Target, a Streptomyces anti-sigma factor antagonist: MSGALRVHIVEERGRLAVVAAAGDLDMSTAGDFHNAATGLIAEHPDLVVDLAGVEFCDSSGFNALLRVQRRVHEAGGRFALAAAPEPVARLLTLAGGGDDLFALYRGWEQGAEALSR

Starting antibody Fv: VH: EVQLLESGPGLVKPSQTLSLTCTVSGGSISSSGAVWSWIRQHPGKGLEWIGYIIYKGSTYYNPSLKSRVAMSVDTSKNQFSLTLSSVTAADTAVYYCARNGHGPLLLTIWGQGTLVTVSS VL: DIQMTQSPSSLSASVGDRVTIACRASQSESSILNWYQQKPGKAPKLLIYAADFLQSGVPSRFSGSGSGTDFTLTISSVRPEDFATYFCQQISGDGLTFGQGTKVDIK

In silico complex, binder last:
């Protein structure tokens, strides 16, 4: 099943879920990504999004990440992004890095460790 | 509340170096996550981002200006600075300093701007 | 380099009019599109980030839309304080690029 974006669960334990995305995060895929990620929050309010397979992200994709973060925070959870490849990683750093928008980690394991403390 | 104020000479001769300083008040230049930018606006035209610096000295410059731009931070004075070498009339602009809000290039805090004219 | 072209360069509007400003990127790439407002003698003010996300404190009459290379800023009912110049701004891996601006004047 190919689509513009694939989303799957990498890890679930206690409060934590790790979801991986692969493909383009844009207007055509942002809704599906948002629904998949927020569907986990009731059982797993702490969420890591592994972006290792995301080689393209535009304003719609960035907005989806922000809206998922808002939903996680509203549920009392913590939110982190991980492993974005360089074109996207640089964009996220320039537009959304730092403690105010996104916690960014080199790998989903580091993000999961940070959120488990 | 963080406030920014640009200072420096308003008139610079061609081929000289333009030097500007931004004074930060109501907050610290070493604040975590803070990114300090310079932007300029040419007369009757749009805005051009020059680059940014963080307090430990890491910089990122607009590639079109990189060969002529340098930035520095003086934490003891709570200031950051811009130099632009080998200026011409094309460098005449209002120069702004700015600080990020959320991400490094989401610029929500701006100085009032200072006009620099490059003329003989 | 990606260039951001706004249209129109200027427009005149009456209070209460719907105003629409377009911004076009010369090519598609991984990027974030923002909108700024600048009043005469003042620094620019961020209005919208990531195409359609309103900055805190910005009135709901402002909205943004678009994706890919084509983006729009809309003021649903212009008020006197909205007469200003509007800039789109793109963040990409190379830093940021501003459009040339659209001046909105009172008719």
């Amino acid at each position: 099943m190919s689509g513009a974006l694939r989303v799957h669960i990498v890890e679930e334990r206690g409060r934590l879920a790790v979801v991986a995305a692969a493909g383009d995060l844009d207007m055509s895929t942002a809704g599906d990504f948002h629904n998949a990620a927020t569907g986990l929050i009731a059982e797993h309010p702490d969420l890591v999004v592994d972006l290792a397979g995301v080689e393209f992200c535009d304003s719609s994709g960035f907005n989806a990440l922000l809206r998922v973060q808002r939903r996680v925070h509203e549920a009392g959870g913590r939110f982190a992004l991980a492993a974005a490849p360089e074109p996207v990683a640089r964009l996220l750093t320039l537009a959304g890095g730092g403690d105010d928008l996104f916690a960014l980690y080199r790998g989903w394991e580091q993000g999961a460790e940070a959120l488990s403390r | 509340e963080v406030q920014l104020l640009e200072s420096g000479p308003g008139l610079v001769k061609p081929s000289q170096t333009l030097s500007l300083t931004c004074t930060v008040s109501g907050g610290s230049i070493s604040s975590s996550g803070a990114v300090w930018s310079w932007i300029r606006q040419h007369p009757g035209k749009g805005l051009e981002w020059i680059g940014y610096i963080i307090y430990k000295g890491s910089t990122y410059y607009n590639p079109s200006l990189k060969s002529r731009v340098a930035m520095s931070v003086d934490t003891s004075k709570n200031q950051f600075s811009l130099t632009l070498s080998s200026v011409t009339a094309a460098d005449t602009a209002v120069y702004y300093c700015a600080r990020n809000g959320h991400g490094p290039l989401l610029l929500t805090i701006w100085g009032q701007g200072t006009l620099v004219t490059v003329s003989s | 380099d990606i260039q951001m072209t706004q249209s129109p360069s200027s427009l005149s509007a009456s209070v209460g009019d719907r105003v629409t400003i377009a911004c076009r990127a010369s090519q598609s790439e991984s990027s974030i599109l923002n909108w700024y407002q600048q009043k005469p003698g003042k620094a620019p003010k961020l209005l919208i980030y990531a195409a359609d996300f309103l900055q805190s404190g910005v009135p709901s009459r402002f909205s943004g839309s678009g994706s890919g290379t084509d983006f729009t800023l809309t003021i649903s009912s212009v008020r006197p304080e909205d007469f200003a110049t509007y800039f789109c701004q793109q963040i990409s891996g190379d830093g940021l690029t501003f459009g040339q601006g659209t001046k909105v004047d009172i008719k």

The site combined helical target residues (S59, F62, N63, L66 and much of P87–A95) with loops including E55–D58 and G97–L101. Initially, CDR-L1 hydrogen-bonded to C57 and S59, CDR-L2 met N63, and the heavy chain lay against R90, T93–A95 and L101. Antibody residues are prefixed H: or L:, target residues are unprefixed, and numbering is sequential along each chain. Every structure and binding outcome here came from computation rather than experiment. Each trial modified the best design so far, termed the parent sequence.

## Trial 1: L:S30G

The L:S30G form was predicted to perform worse than the parent sequence. In CDR-L1, L:S30 had hydrogen-bonded to the C57 backbone, whereas the variant could not be placed reliably. Glycine lacks a hydroxyl and loosens the loop, and either may have mattered. Serine was retained.

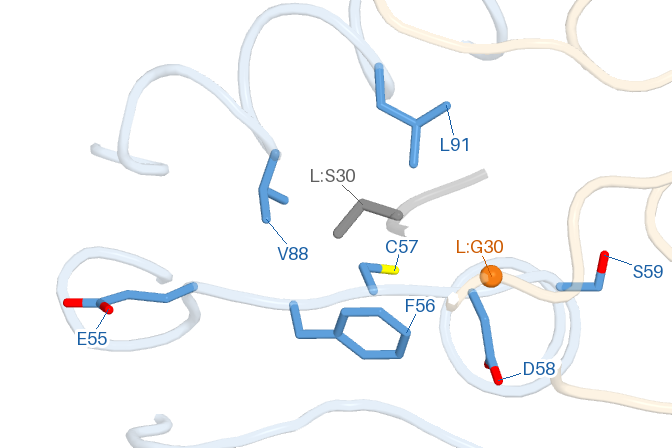
L:S30G overlaid on the parent pose near C57 and S59, with the old side chain gray, the new one orange and target residues blue. Only one of the repeated predictions is pictured each time, with dashes for its possible hydrogen bonds; some don't hold up in repeat predictions, and the text doesn't count them.

## Trial 2: H:Y60F, H:L105R and L:S28M

After H:Y60F, H:L105R and L:S28M, the binder was predicted to hold the target more tightly than the parent sequence. In CDR-H2, position H:60 shed its hydroxyl and exchanged packing on R90 for T93 and L94. In CDR-L1, L:M28 packed against F56, which serine had only grazed. In CDR-H3, H:R105 made no stable contact, giving up leucine's packing and backbone hydrogen bond with L94. Added nonpolar contact may have outweighed that loss, although no substitution could be credited individually. All three were carried forward.

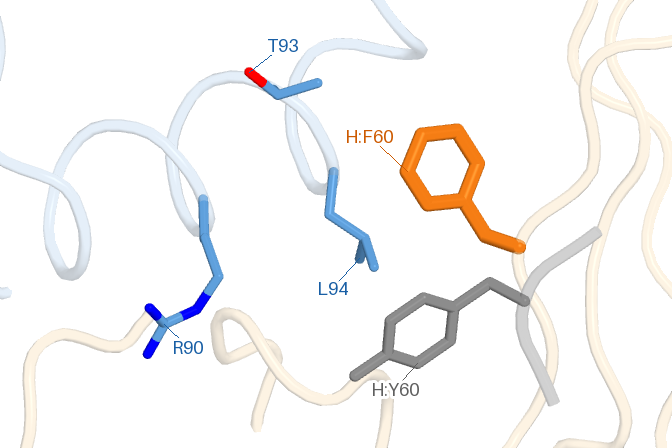
H:Y60F beside R90, T93 and L94.

## Trial 3: L:S30A

Of the L:S30A variant and the parent sequence, the variant was predicted to bind far more weakly. Alanine lost the hydrogen bond to C57 and only brushed C57–S59 and L91. The pose shifted, creating a salt bridge between L:D52 and R67 but separating H:P104 from F62. As with glycine, the result suggested that the serine hydroxyl helped position the binder. The substitution was discarded.

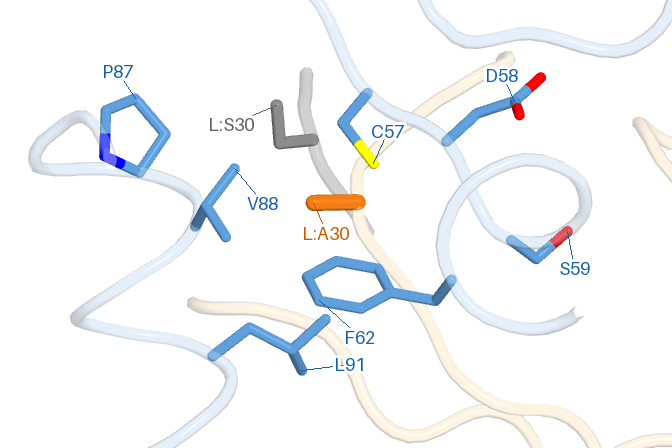
L:S30A with C57, D58, S59 and L91.

## Trial 4: H:H102K

With H:H102K, the modelled grip on the target was far worse. This CDR-H3 histidine had no persistent contact in the parent sequence. Lysine approached D100 only marginally, despite their opposite charges, and L:I91 lost its packing on A95. These changes did not readily explain so large a decline. Histidine stayed.

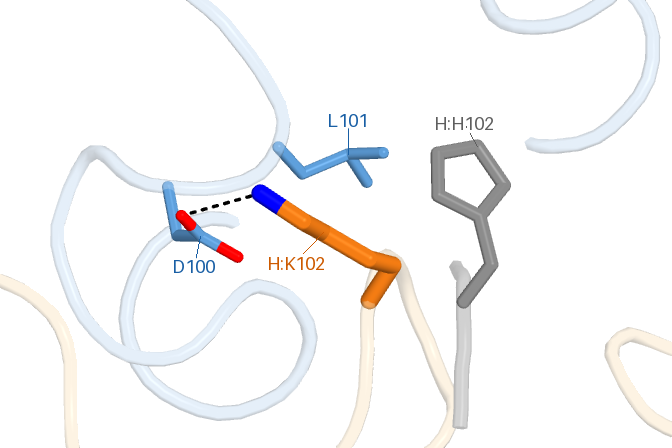
H:H102K near D100 and L101.

## Trial 5: H:P104E, L:S31T and L:L33F

The form carrying H:P104E, L:S31T and L:L33F was predicted to perform far worse than the parent sequence. Previously, H:P104 had packed on F62 and L66, L:S31 had paired with the backbone of C57 and S59, and L:L33 had made a backbone hydrogen bond to S59. No dependable binding mode emerged for the variant. A charge against hydrophobic residues or extra bulk in CDR-L1 could have been responsible. None was kept.

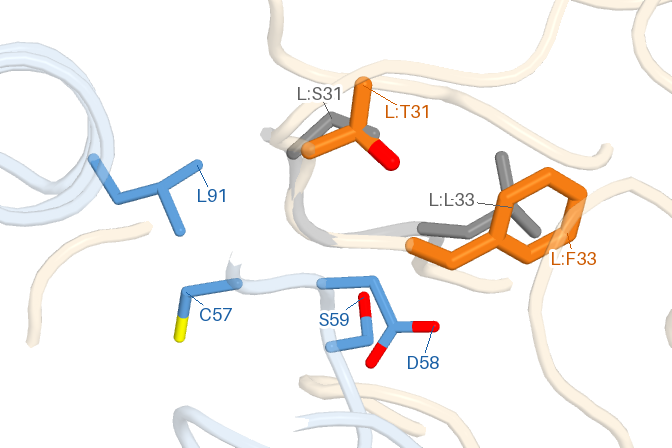
L:S31T and L:L33F with C57, D58, S59 and L91.

## Trial 6: H:L106P, L:I91L and L:G95D

After H:L106P, L:I91L and L:G95D, the binder was expected to hold the target far more loosely than the parent sequence. H:L106 in CDR-H3 and L:I91 in CDR-L3 had both rested on A95, while L:G95 had skimmed L94. The variant's placement was uncertain. Proline may have distorted its loop, leucine altered the fit, or aspartate brought charge to a nonpolar patch. All were dropped.

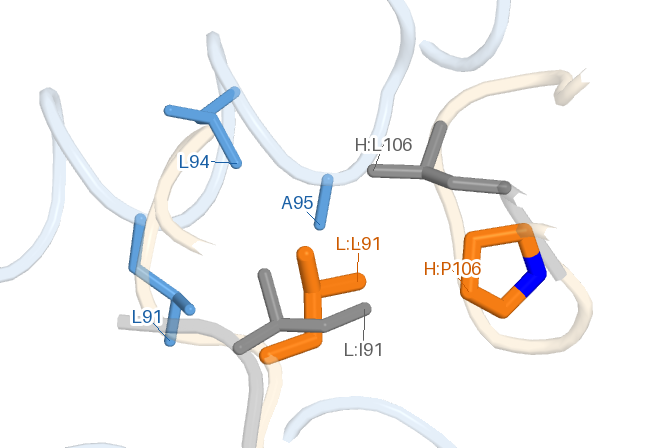
L:I91L and H:L106P overlaid on the parent pose near L91, L94 and A95.

## Trial 7: L:F53N

Compared with the parent sequence, the L:F53N variant was predicted to bind more tightly. In CDR-L2, phenylalanine had packed on N63, whereas asparagine hydrogen-bonded to it. An amide can both donate and accept hydrogen bonds, which probably made it a better partner for this polar residue. The variant became the parent sequence.

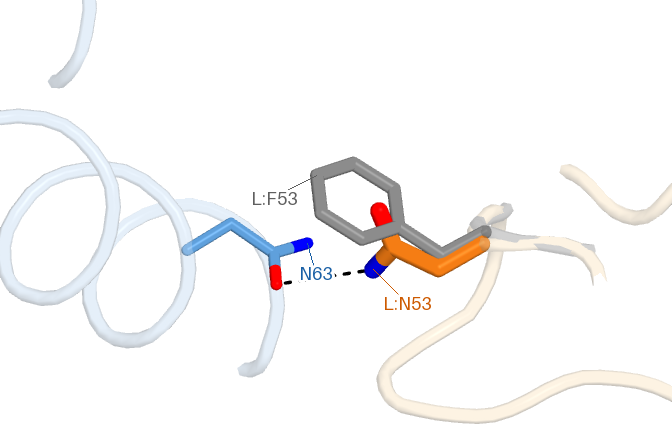
L:F53N beside N63.

## Trial 8: H:H102K, L:M28S and L:E29F

With H:H102K, L:M28S and L:E29F, the predicted grip was far worse. L:M28 had packed on F56, L:E29 had grazed it, and H:H102 had lacked a stable partner. The variant could not be positioned with confidence. Lysine had already been unfavorable alone, and removing methionine may have added to the cost, but the contributions were inseparable. The parent sequence stood.

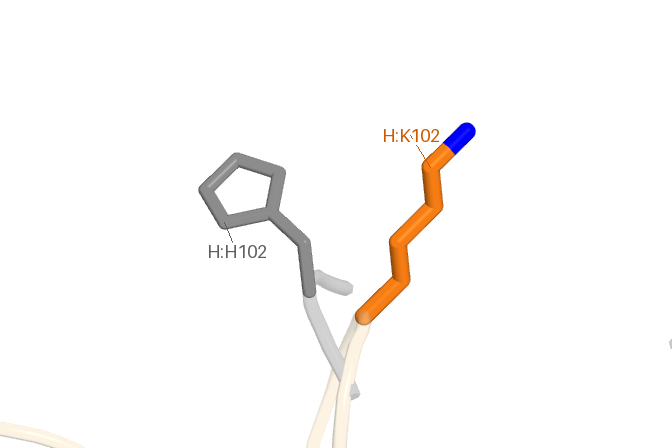
H:H102K overlaid on the parent pose, with no target residue close enough to draw.

## Trial 9: H:I54N

The H:I54N form performed worse than the parent sequence in the prediction. This CDR-H2 isoleucine had lightly touched G97 and G98, while asparagine found no lasting contact. Glycines leave a flat backbone surface exposed, which a nonpolar side chain may have covered better. Isoleucine remained.

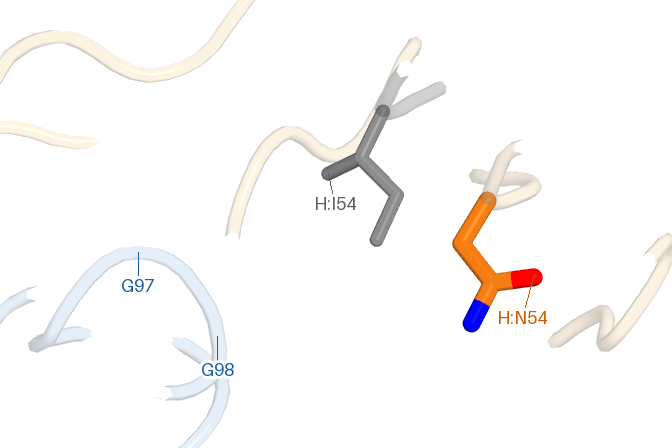
H:I54N near G97 and G98.

## Trial 10: L:G93P

After L:G93P, the binder was computed to hold the target more tightly than the parent sequence. In CDR-L3, glycine's backbone hydrogen bond to R90 gave way to proline packing on P87 and R90. H:I54 also settled onto G97, and L:L96 packed on L94 while H:L106 withdrew from it. The ring plausibly added nonpolar surface and stiffened the loop. The substitution was carried forward.

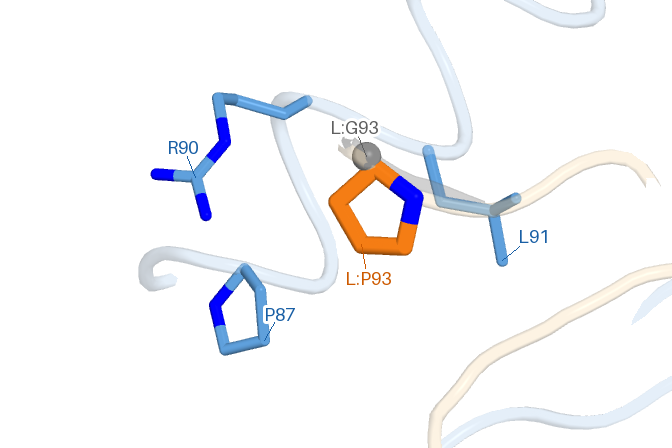
L:G93P with P87, R90 and L91.

## Trial 11: L:D52S

Relative to the parent sequence, the L:D52S variant was predicted to bind far more weakly. The CDR-L2 aspartate had only brushed N63, and serine had no consistent contact. Packing was nevertheless lost between H:I54 and G97, L:I91 and A95, and L:P93 and R90. Aspartate may have supported the overall orientation, though its direct contact did not explain the effect. It was retained.

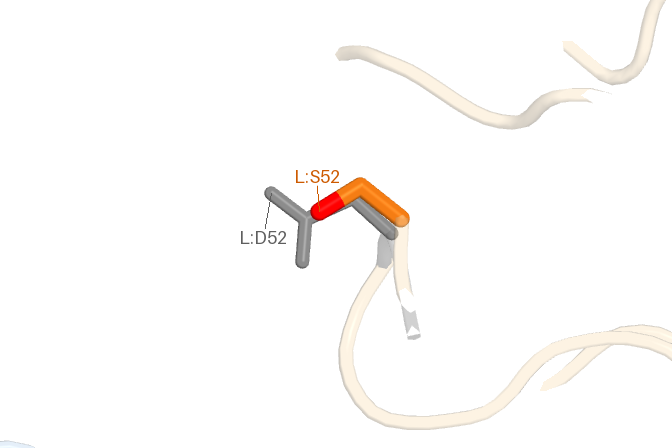
L:D52S with the parent binder overlaid on the new pose and no target residue close enough to draw.

## Trial 12: L:E29F

With L:E29F alone, the binder was expected to grip the target less well. Like glutamate, phenylalanine merely grazed F56, so no aromatic packing was gained. Meanwhile, H:Y52 lost its hydrogen bond to the L94 backbone, H:I54 left G97 and H:F60 left T93. The CDR-L1 substitution may thus have unsettled CDR-H2 indirectly. It was not adopted.

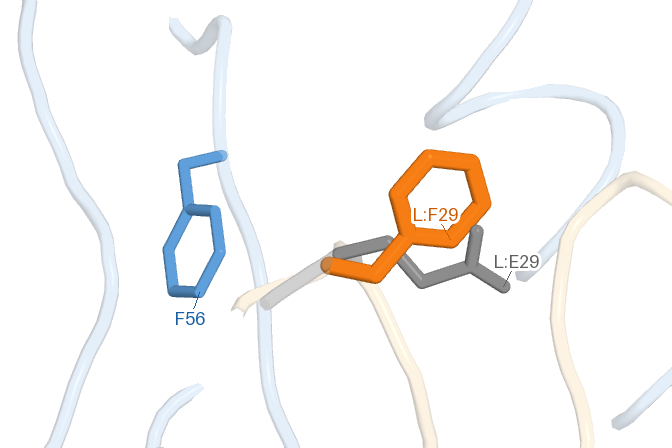
L:E29F beside F56.

## Trial 13: L:S30T

The L:S30T form was predicted to perform worse than the parent sequence. Threonine preserved the hydrogen bond to C57 and added packing on V88 and L91, yet the same CDR-H2 contacts disappeared as in trial 12. A hydroxyl was apparently insufficient, and the extra methyl may have altered how the binder sat. Serine was kept.

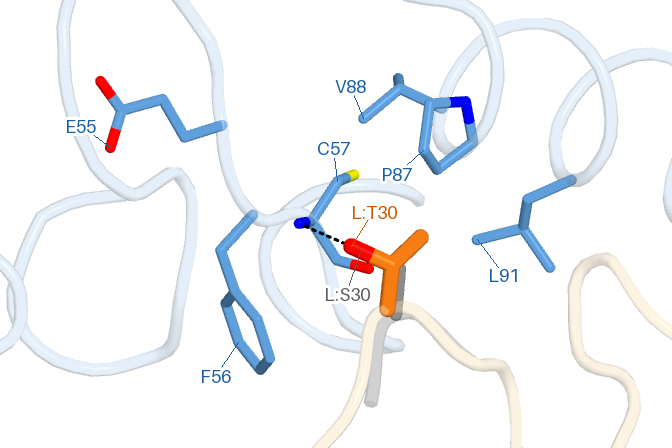
L:S30T with C57, V88 and L91.

## Trial 14: H:V35A

After H:V35A, the binder was modelled as holding the target about as tightly as the parent sequence. In CDR-H1, alanine packed on G97, which valine had only skimmed, but H:F60 lost contact with T93. Gain and loss may have cancelled. The parent sequence was unchanged.

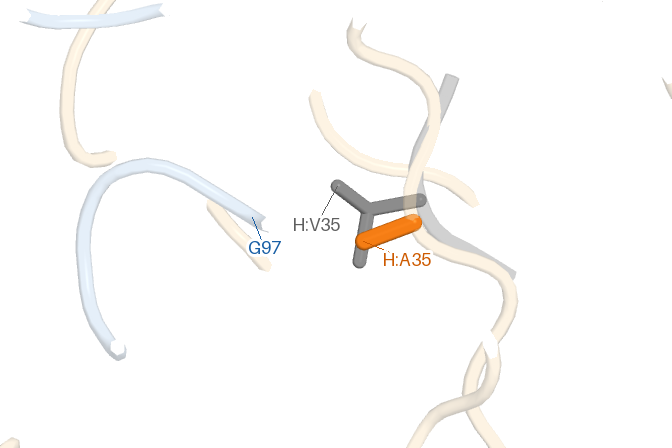
H:V35A beside G97.

## Trial 15: L:S30I

Between the L:S30I variant and the parent sequence, the variant was predicted to bind far more weakly. Isoleucine traded the C57 hydrogen bond for packing on F56, P87, V88 and L91. Elsewhere, H:Y52 lost its hydrogen bond to L94, H:F60 left T93 and H:P104 left L66. Together, the substitutions at L:30 suggested that both a hydroxyl and small size mattered. Isoleucine was discarded.

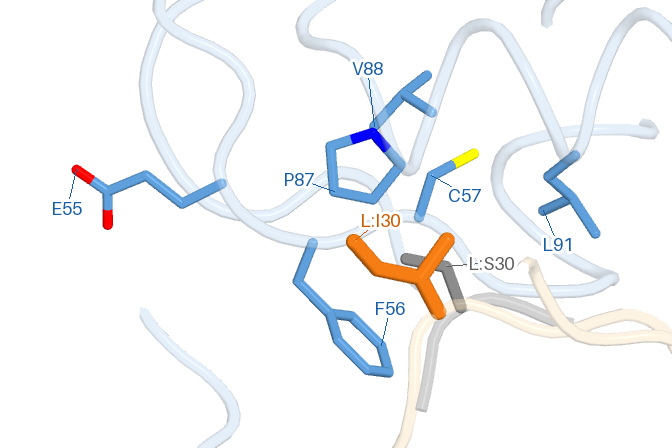
L:S30I with F56, C57, P87, V88 and L91.

## Final design and target preferences

The best design came from trial 10 and carried H:Y60F, H:L105R, L:S28M, L:F53N and L:G93P. It was predicted to bind far better than the starting antibody, with a confidently modelled interface.

Final sequence: VH: EVQLLESGPGLVKPSQTLSLTCTVSGGSISSSGAVWSWIRQHPGKGLEWIGYIIYKGSTFYNPSLKSRVAMSVDTSKNQFSLTLSSVTAADTAVYYCARNGHGPRLLTIWGQGTLVTVSS VL: DIQMTQSPSSLSASVGDRVTIACRASQMESSILNWYQQKPGKAPKLLIYAADNLQSGVPSRFSGSGSGTDFTLTISSVRPEDFATYFCQQISPDGLTFGQGTKVDIK

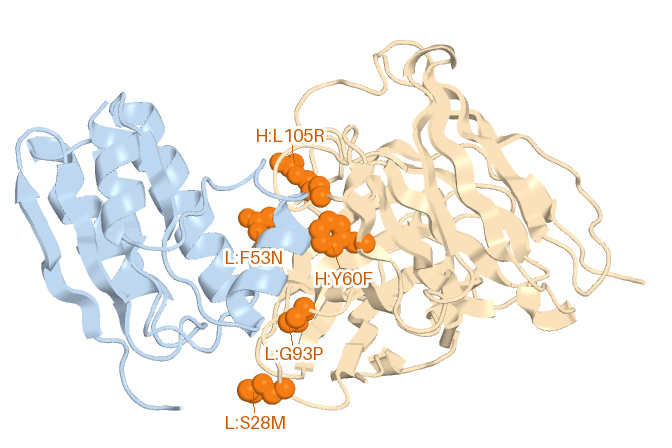
The final complex, with the target pale blue, the binder pale orange and side chains that differ from the start as orange spheres.

The predictions favored precise polar contacts beside broad nonpolar packing. C57 and S59 were held by serine at L:30 and the backbone of L:S31 and L:L33, while N63 suited an amide at L:53. L94 and A95 were covered by aromatic and aliphatic side chains: H:W49, H:Y52, H:F60, H:L106, L:I91 and L:L96. Proline at L:93 fitted P87 and R90, H:P104 covered F62 and L66, and L:I32 met F62 and L91. F56 accommodated methionine at L:28, and G97 favored isoleucine over asparagine at H:54.

The predictions disfavored every replacement tried for L:S30, as well as lysine at H:102, serine at L:52 and phenylalanine at L:29. They argued against treating lightly contacting residues as free to change, and against gaining local packing at the expense of contacts elsewhere.